# Shaping a nanobody against the RNA chaperone Hfq

The starting design is a 121-residue nanobody (VHH) with no reliably modelled position on its target, the RNA chaperone Hfq from the Terrabacteria group. All structures and effects on binding here are a prediction model's estimates, and none has been measured.

Target sequence: MATRPQVQDEYLNEARLRKRPVEIVLLGGKSLQGIVECFDAFTIKLRCRRDEVLVFKSAIAVIGPVRARSREH

Starting nanobody: QVQLQESGGGLVQAGGSLRLSCAASRSLDSFDVLNWYRQPPGMQRELVATILDNGDTDYADSVKGRFTISRDRARNTVYLQMNSLKPEDTGVYYCNALLFESGESELDSYWGQGTQVTVSS

This is the structural model for those sequences.
């Protein structure tokens, strides 16, 4: 299992290196948005506003780019 | 209400420098991500530089080593120092701020009105 190409780690590492915000959709349907600071085999440390949260990979249904709603005047 | 206002654009010869400013109507600490984008003539807007709340930065490959994003929290201002300018850097430069919302699938994105940068050969 761990000897295969780790598509998850490649995605997370690029997001971390490029400072690109991600959306993480949890099992149960709630989502989080933030910056990937680091991760290991089991968890992602996500920076949300000024807080850091640990997201357990086993609780994730989807990870992808954020969607933004423009707020102009 | 969030307002962003860019300034500092103009006409400059290739090889020259400009510093763009983006004044924010509220504390920079209230945003999660601060960006500069540019829109070259006839092209889509592209990300140029990013600064995160913790001070980490990233740049488009085409500007690395030439451009520097920074901020002054006391003046609520984000800067883009542009050195060794090339004609390819011509475009409208936009300040952009992202604010994450807990529990939402979309985040708030705020844009300035843009400032024109023209680099002549």
């Amino acid at each position: 299992m761990a000897t295969r190409p780790q598509v998850q780690d490649e995605y997370l590492n690029e997001a971390r290196l490029r400072k690109r915000p991600v959306e993480i959709v949890l099992l149960g349907g709630k989502s989080l948005q933030g910056i990937v600071e680091c991760f290991d085999a089991f968890t992602i440390k996500l920076r949300c506003r000024r807080d850091e949260v640990l997201v357990f990979k086993s609780a994730i249904a989807v990870i992808g780019p954020v969607r933004a709603r423009s707020r102009e005047h | 209400q969030v307002q962003l206002q860019e300034s500092g654009g103009g006409l400059v010869q290739a090889g020259g420098s400009l510093r763009l400013s983006c004044a924010a109507s509220r504390s920079l600490d209230s945003f999660d991500v601060l960006n500069w984008y540019r829109q070259p003539p006839g092209m889509q807007r592209e990300l140029v530089a990013t600064i995160l709340d913790n001070g980490d930065t990233d740049y488009a490959d085409s500007v690395k080593g030439r451009f520097t994003i920074s901020r002054d929290r006391a003046r609520n201002t984000v800067y883009l120092q542009m050195n060794s300018l090339k004609p390819e850097d011509t475009g409208v430069y936009y300040c952009n701020a992202l604010l994450f919302e807990s529990g939402e699938s979309e985040l708030d994105s705020y844009w300035g009105q843009g400032t024109q940068v023209t680099v002549s050969s």

Residues are numbered sequentially along each chain, without an antibody numbering scheme. Substitutions are always in the nanobody, and each mutant is compared with the baseline, the best design up to that point.

## CDR1 and CDR3

What happens when S30E in CDR1 is combined with S102D in CDR3? Neither serine has a known partner, since the pose is unsettled.

Result: The modelled interface improves, and this mutant becomes the baseline. E30 makes no lasting contact, and D102 only grazes target S31. Added negative charge may suit this arginine-rich target, but the contacts do not explain the gain or show which substitution matters.

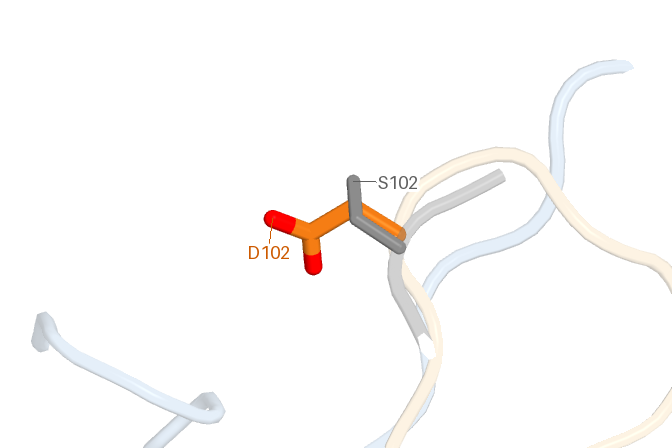
The S102D site, with no target residue near enough to draw; close-ups show old side chains in gray, new ones in orange and target residues in blue. The close-ups each come from a single predicted structure, whose polar contacts are dashed; the text goes by what most predictions agree on, which may be fewer bonds.

How do F100A and D102H fare together? In CDR3, F100 lies against target P21, Q33, G34 and I35, while D102 brushes target S31.

Result: The pair is predicted to be severely damaging and is dropped. The nanobody no longer has a dependable pose. Alanine probably cannot cover the largely nonpolar patch beneath the phenyl ring, although H102 may share the blame.

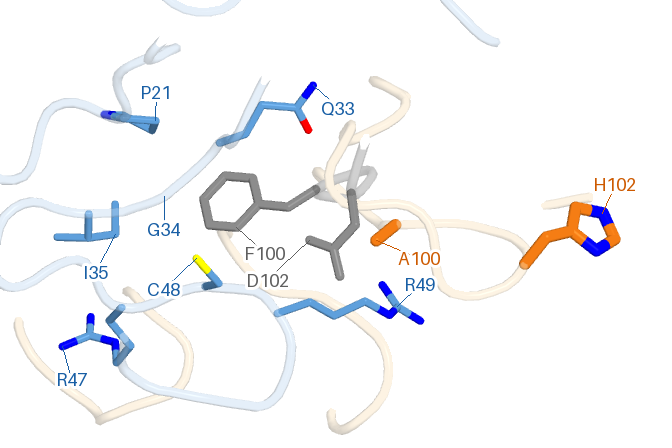
F100A and D102H laid onto the baseline pose, with target P21, Q33, G34, I35 and R47 to R49.

What does E104T do to CDR3, where the glutamate has a backbone hydrogen bond with target Q33?

Result: The modelled interface deteriorates, so E104 stays. The pose again becomes uncertain. A backbone bond need not depend on the side chain, but short, branched threonine may reshape the loop, and it removes a negative charge near a basic surface.

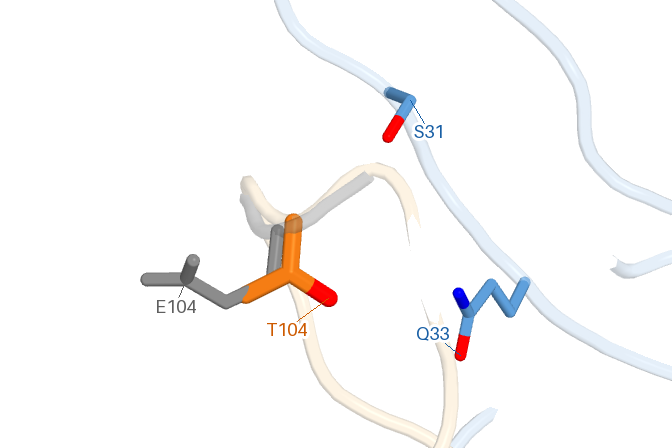
E104T beside target S31 and Q33.

What follows from L107V? This CDR3 leucine rests against target V66 and A68, and its backbone pairs with those of target R67 and R69.

Result: The substitution is predicted to be advantageous and joins the baseline. Valine keeps these contacts and also meets target Q33, although nanobody E101 and G103 lose backbone hydrogen bonds with target Q33 and S31, respectively. Valine favors extended backbones, which may suit this strand-like pairing.

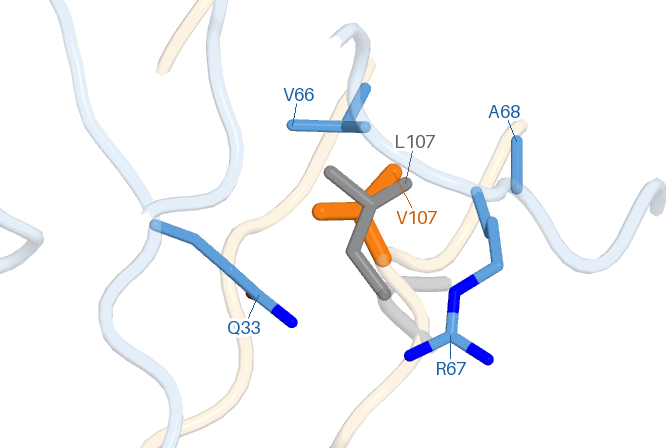
L107V among target Q33, V66, R67 and A68.

## CDR2 and CDR3

What is the effect of D58E with E101N? D58 in CDR2 lies against target R18 and K19 and forms a salt bridge with R18, while E101 in CDR3 just reaches target Q33.

Result: Predicted to be tolerated, the pair leaves the baseline unchanged. E58 stays against both residues without the salt bridge, and N101 gains a backbone hydrogen bond with target Q33. Nanobody N54 meets target R47, but nanobody D56 loses its bridge to target K19, and Y59 its bond to target R18. The gains and losses may offset each other.

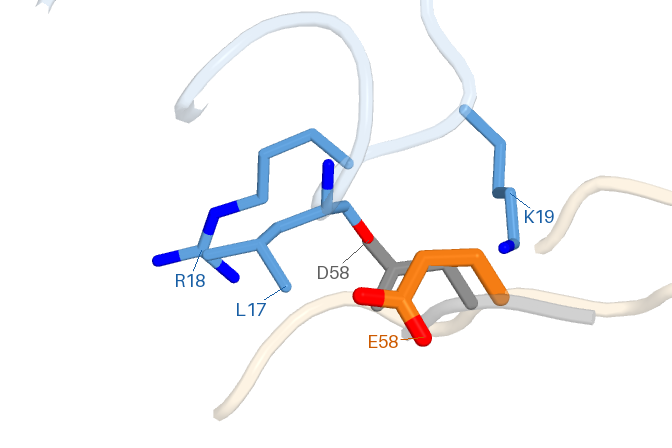
D58E beside target L17, R18 and K19.

What about N54K in CDR2, where the asparagine makes only glancing contact with target R47?

Result: The modelled interface neither improves nor deteriorates, and N54 is retained. Lysine forms a salt bridge with target E52 and lies along target R47, whose like charge plausibly cancels the benefit. Elsewhere, nanobody Q1 meets target H73.

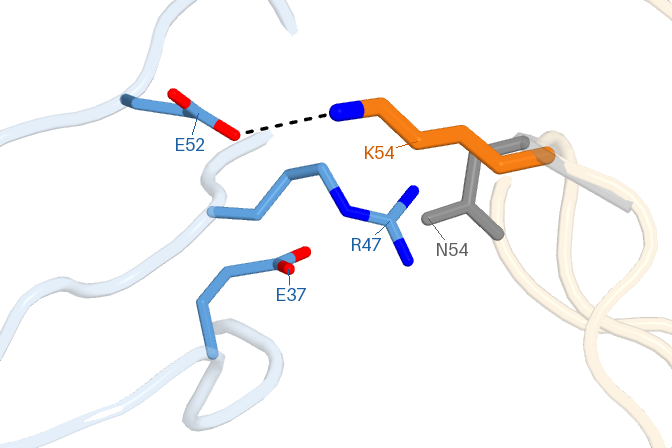
N54K with target E37, R47 and E52.

How does the design respond to D56Y and F100G? D56 in CDR2 contacts target K19 and forms a salt bridge with it, and F100 covers target P21 and Q33 to I35.

Result: The modelled interface deteriorates sharply, and the mutant is discarded. No reliable pose remains. Tyrosine cannot supply the salt bridge, and glycine leaves nothing in place of the ring. Both mutants that remove F100 lose their pose, which suggests it is an anchor, though neither tests it alone.

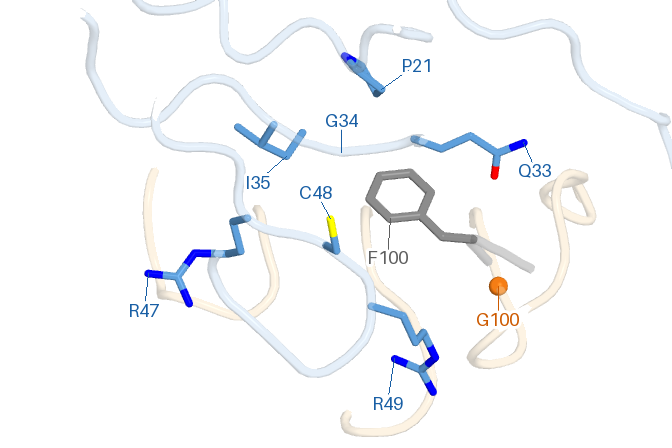
F100G laid onto the baseline pose, with target P21, Q33, G34, I35 and R47 to R49.

What comes of S109R, at a CDR3 serine whose backbone pairs with those of target R69 and R71?

Result: Arginine is predicted to be damaging here, so serine remains. The pairing survives, and both R109 and nanobody E106 touch target A68, but nanobody D56 loses its salt bridge with target K19. A long cation may sit poorly among the target's arginines and shift the nanobody.

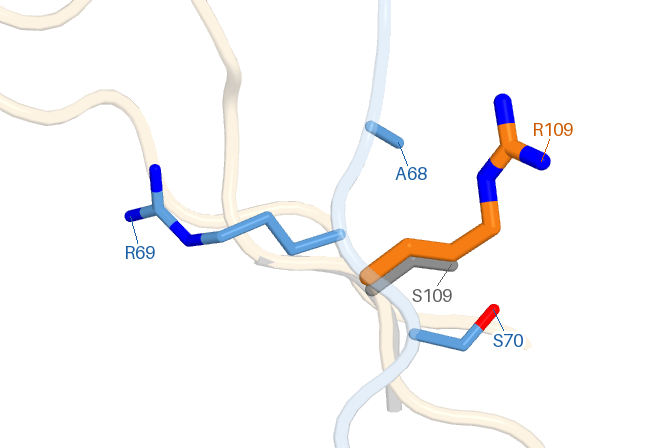
S109R alongside target A68, R69 and S70.

## CDR1 and CDR3 revisited

Does F31W matter, at a CDR1 phenylalanine with no consistent target partner?

Result: Tryptophan is predicted to be tolerated but is not adopted. It finds no regular partner either, so the larger ring presumably has little bearing on the interface.

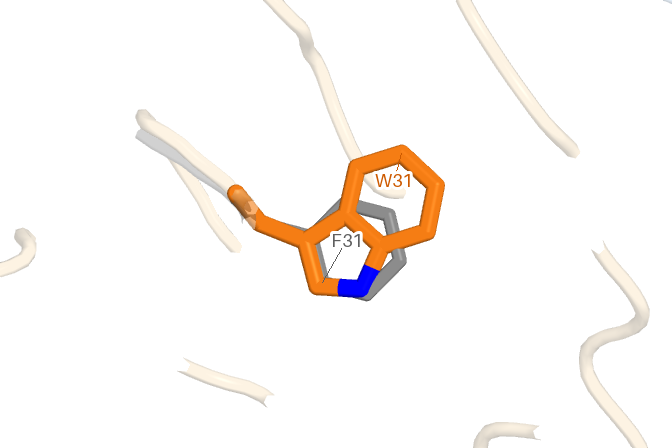
The F31W site, with no target residue near enough to draw.

What does E30F bring to CDR1, where the glutamate now skims target R49?

Result: The modelled interface improves, and F30 is carried forward. It makes a backbone hydrogen bond with target R49, and nanobody E101 regains its backbone bond with target Q33. Since the new bonds involve the main chain, phenylalanine may act by repositioning the loop. Negative charge at position 30 appears unnecessary.

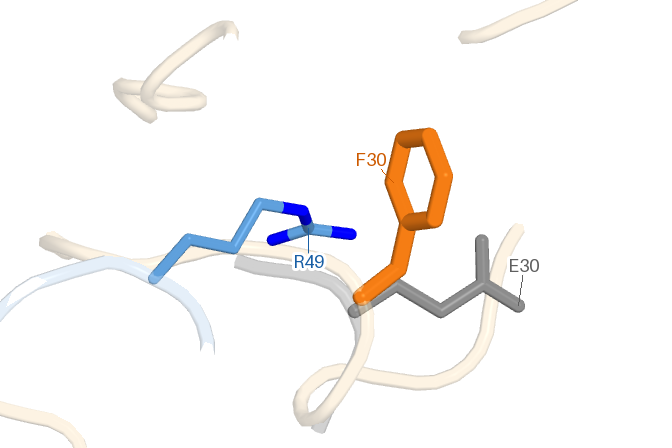
E30F next to target R49.

How does the charge reversal E101R play out in CDR3, where the glutamate has that backbone hydrogen bond with target Q33?

Result: This substitution is predicted to be advantageous and enters the baseline. Arginine keeps the bond and brings its positive charge close to target R71. That would ordinarily be unfavorable, so the contacts leave the gain unexplained.

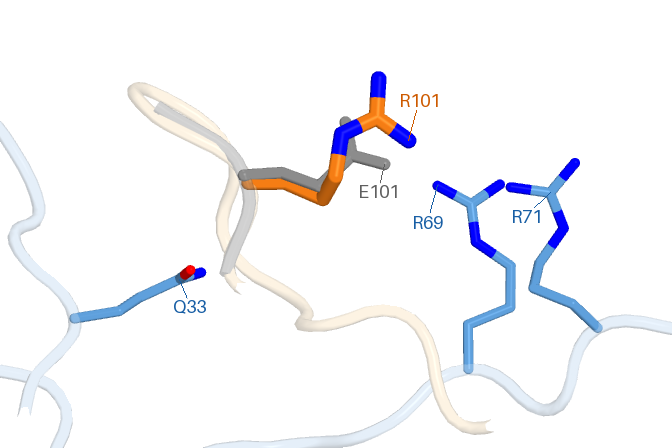
E101R with target Q33, R69 and R71.

## CDR2, CDR1 and the basic residues opposite

What happens with T50D in CDR2, where threonine lightly touches target K19?

Result: The modelled interface deteriorates markedly, and T50 is kept. Aspartate only grazes target R18 and K19, forming no salt bridge. Nanobody D56 loses its bridge to K19 and Y59 its bond to R18, while nanobody N54 and Q113 gain contacts with target R47 and H73. Another acid near D56 and D58 may disturb their arrangement without earning a partner of its own.

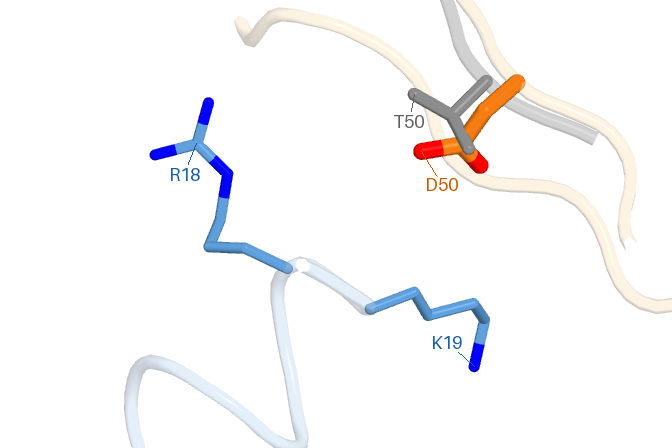
T50D near target R18 and K19.

What does D58N change, at the CDR2 aspartate that lies against target R18 and K19 and pairs its charge with R18?

Result: Asparagine is predicted to be tolerated, and the baseline keeps D58. N58 touches both residues and hydrogen-bonds to the backbone of R18, while nanobody D61 takes up a salt bridge with that arginine. This exchange may explain why the charge at position 58 is dispensable.

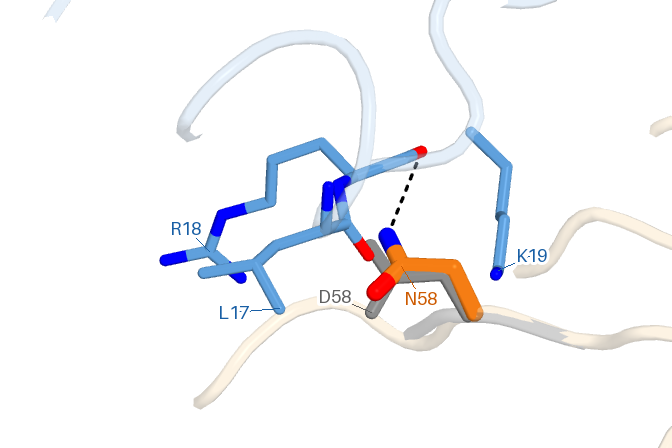
D58N beside target L17, R18 and K19.

How does D32E fare in CDR1, where the aspartate rests against target R49 in a salt bridge?

Result: The modelled interface holds steady, and D32 stays. Glutamate preserves the contact and the bridge, and nanobody N54 meets target R47. The flexible R49 side chain can probably accommodate either acid.

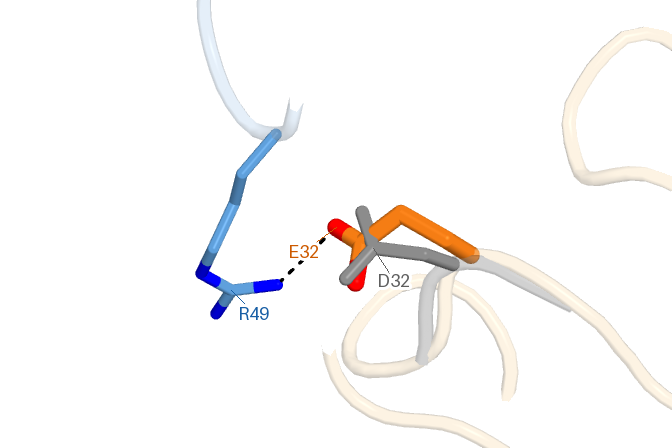
D32E facing target R49.

## CDR3 along the target's C-terminal strand

What do R101S and V107M do together? R101 has a backbone bond with target Q33 and sits near target R71. V107 touches target Q33, V66 and A68 and pairs with the backbone of R67 and R69.

Result: The combination is predicted to be damaging and is set aside. The backbone bonds persist, but M107 touches target P21 instead of Q33. Nanobody N54 meets target R47, while nanobody D56 and D58 lose contact with target K19, including the D56 salt bridge. Longer methionine may tilt the nanobody, although losing R101 could also account for the decline.

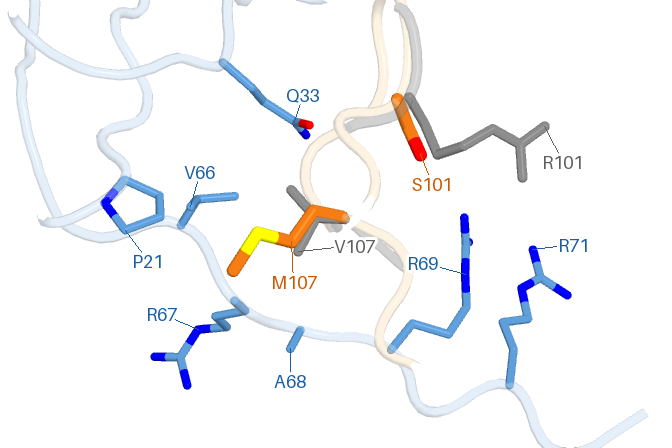
R101S and V107M with target P21, Q33, V66 to R69 and R71.

What is the outcome of E106Y with V107Y? E106 has a backbone bond with target Q33, lies against target R67 and R69, and forms a salt bridge with R69. V107 sits by target Q33, V66 and A68, paired with the strand's backbone.

Result: The modelled interface deteriorates, and neither tyrosine is kept. The backbone bonds remain, but Y106 leaves target R67 and trades the R69 salt bridge for a hydrogen bond. Y107 touches target P21 and R67 instead of Q33. Nanobody V33 meets target I35, and nanobody D53 and N54 engage target R47, D53 through a salt bridge. However, nanobody L52 leaves target K19 and I35, and D56 no longer rests against K19. Added bulk and lost charge could each be responsible.

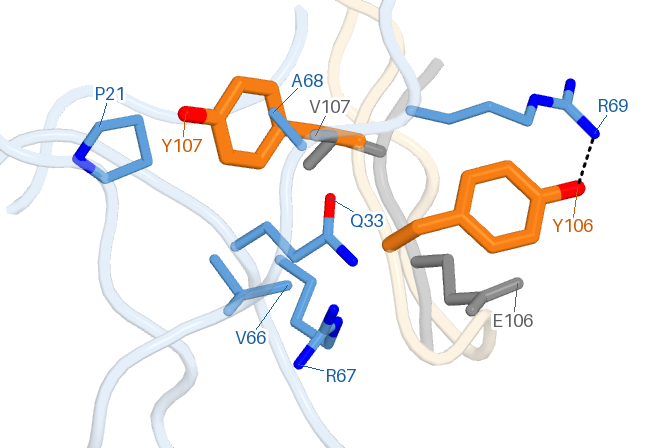
E106Y and V107Y with target P21, Q33 and V66 to R69.

## What Hfq asks of a binder

The best design carries S30F, E101R, S102D and L107V relative to the start. Its modelled interface is greatly improved, and its pose is now predicted with confidence.

Final nanobody: QVQLQESGGGLVQAGGSLRLSCAASRSLDFFDVLNWYRQPPGMQRELVATILDNGDTDYADSVKGRFTISRDRARNTVYLQMNSLKPEDTGVYYCNALLFRDGESEVDSYWGQGTQVTVSS

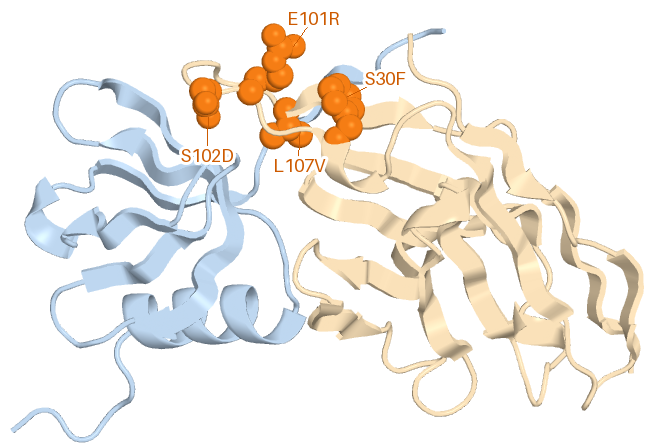
The final complex, with the target in pale blue, the nanobody in pale orange and side chains that differ from the start as orange spheres.

The predictions favor an interface carried mainly by CDR3. A large hydrophobic side chain, here F100, covers target P21, Q33 to I35 and R49. Nanobody positions 107 and 109 pair with the backbone of target R67, R69 and R71, with compact valine preferred at 107 and serine over arginine at 109.

Around this core, the model places acids opposite the target's basic residues: nanobody D32 with R49, D56 with K19, D58 with R18, E104 and E106 with R69, and D108 with R71. Position 32 accepts either acid, and position 58 accepts neutral asparagine. Charge matching has limits, since the predictions prefer phenylalanine at 30 and arginine at 101 to glutamate. Nanobody positions 31 and 54 tolerate the alternatives tried.

The predictions argue against aspartate at 50 and threonine at 104. On the weaker evidence of paired substitutions, they also discourage shrinking F100, enlarging V107, or replacing D56 or E106 with tyrosine. Several damaging mutants weaken the contact between CDR2 and target K19 even when the substitution lies in CDR3, so each change is best judged across the whole modelled interface.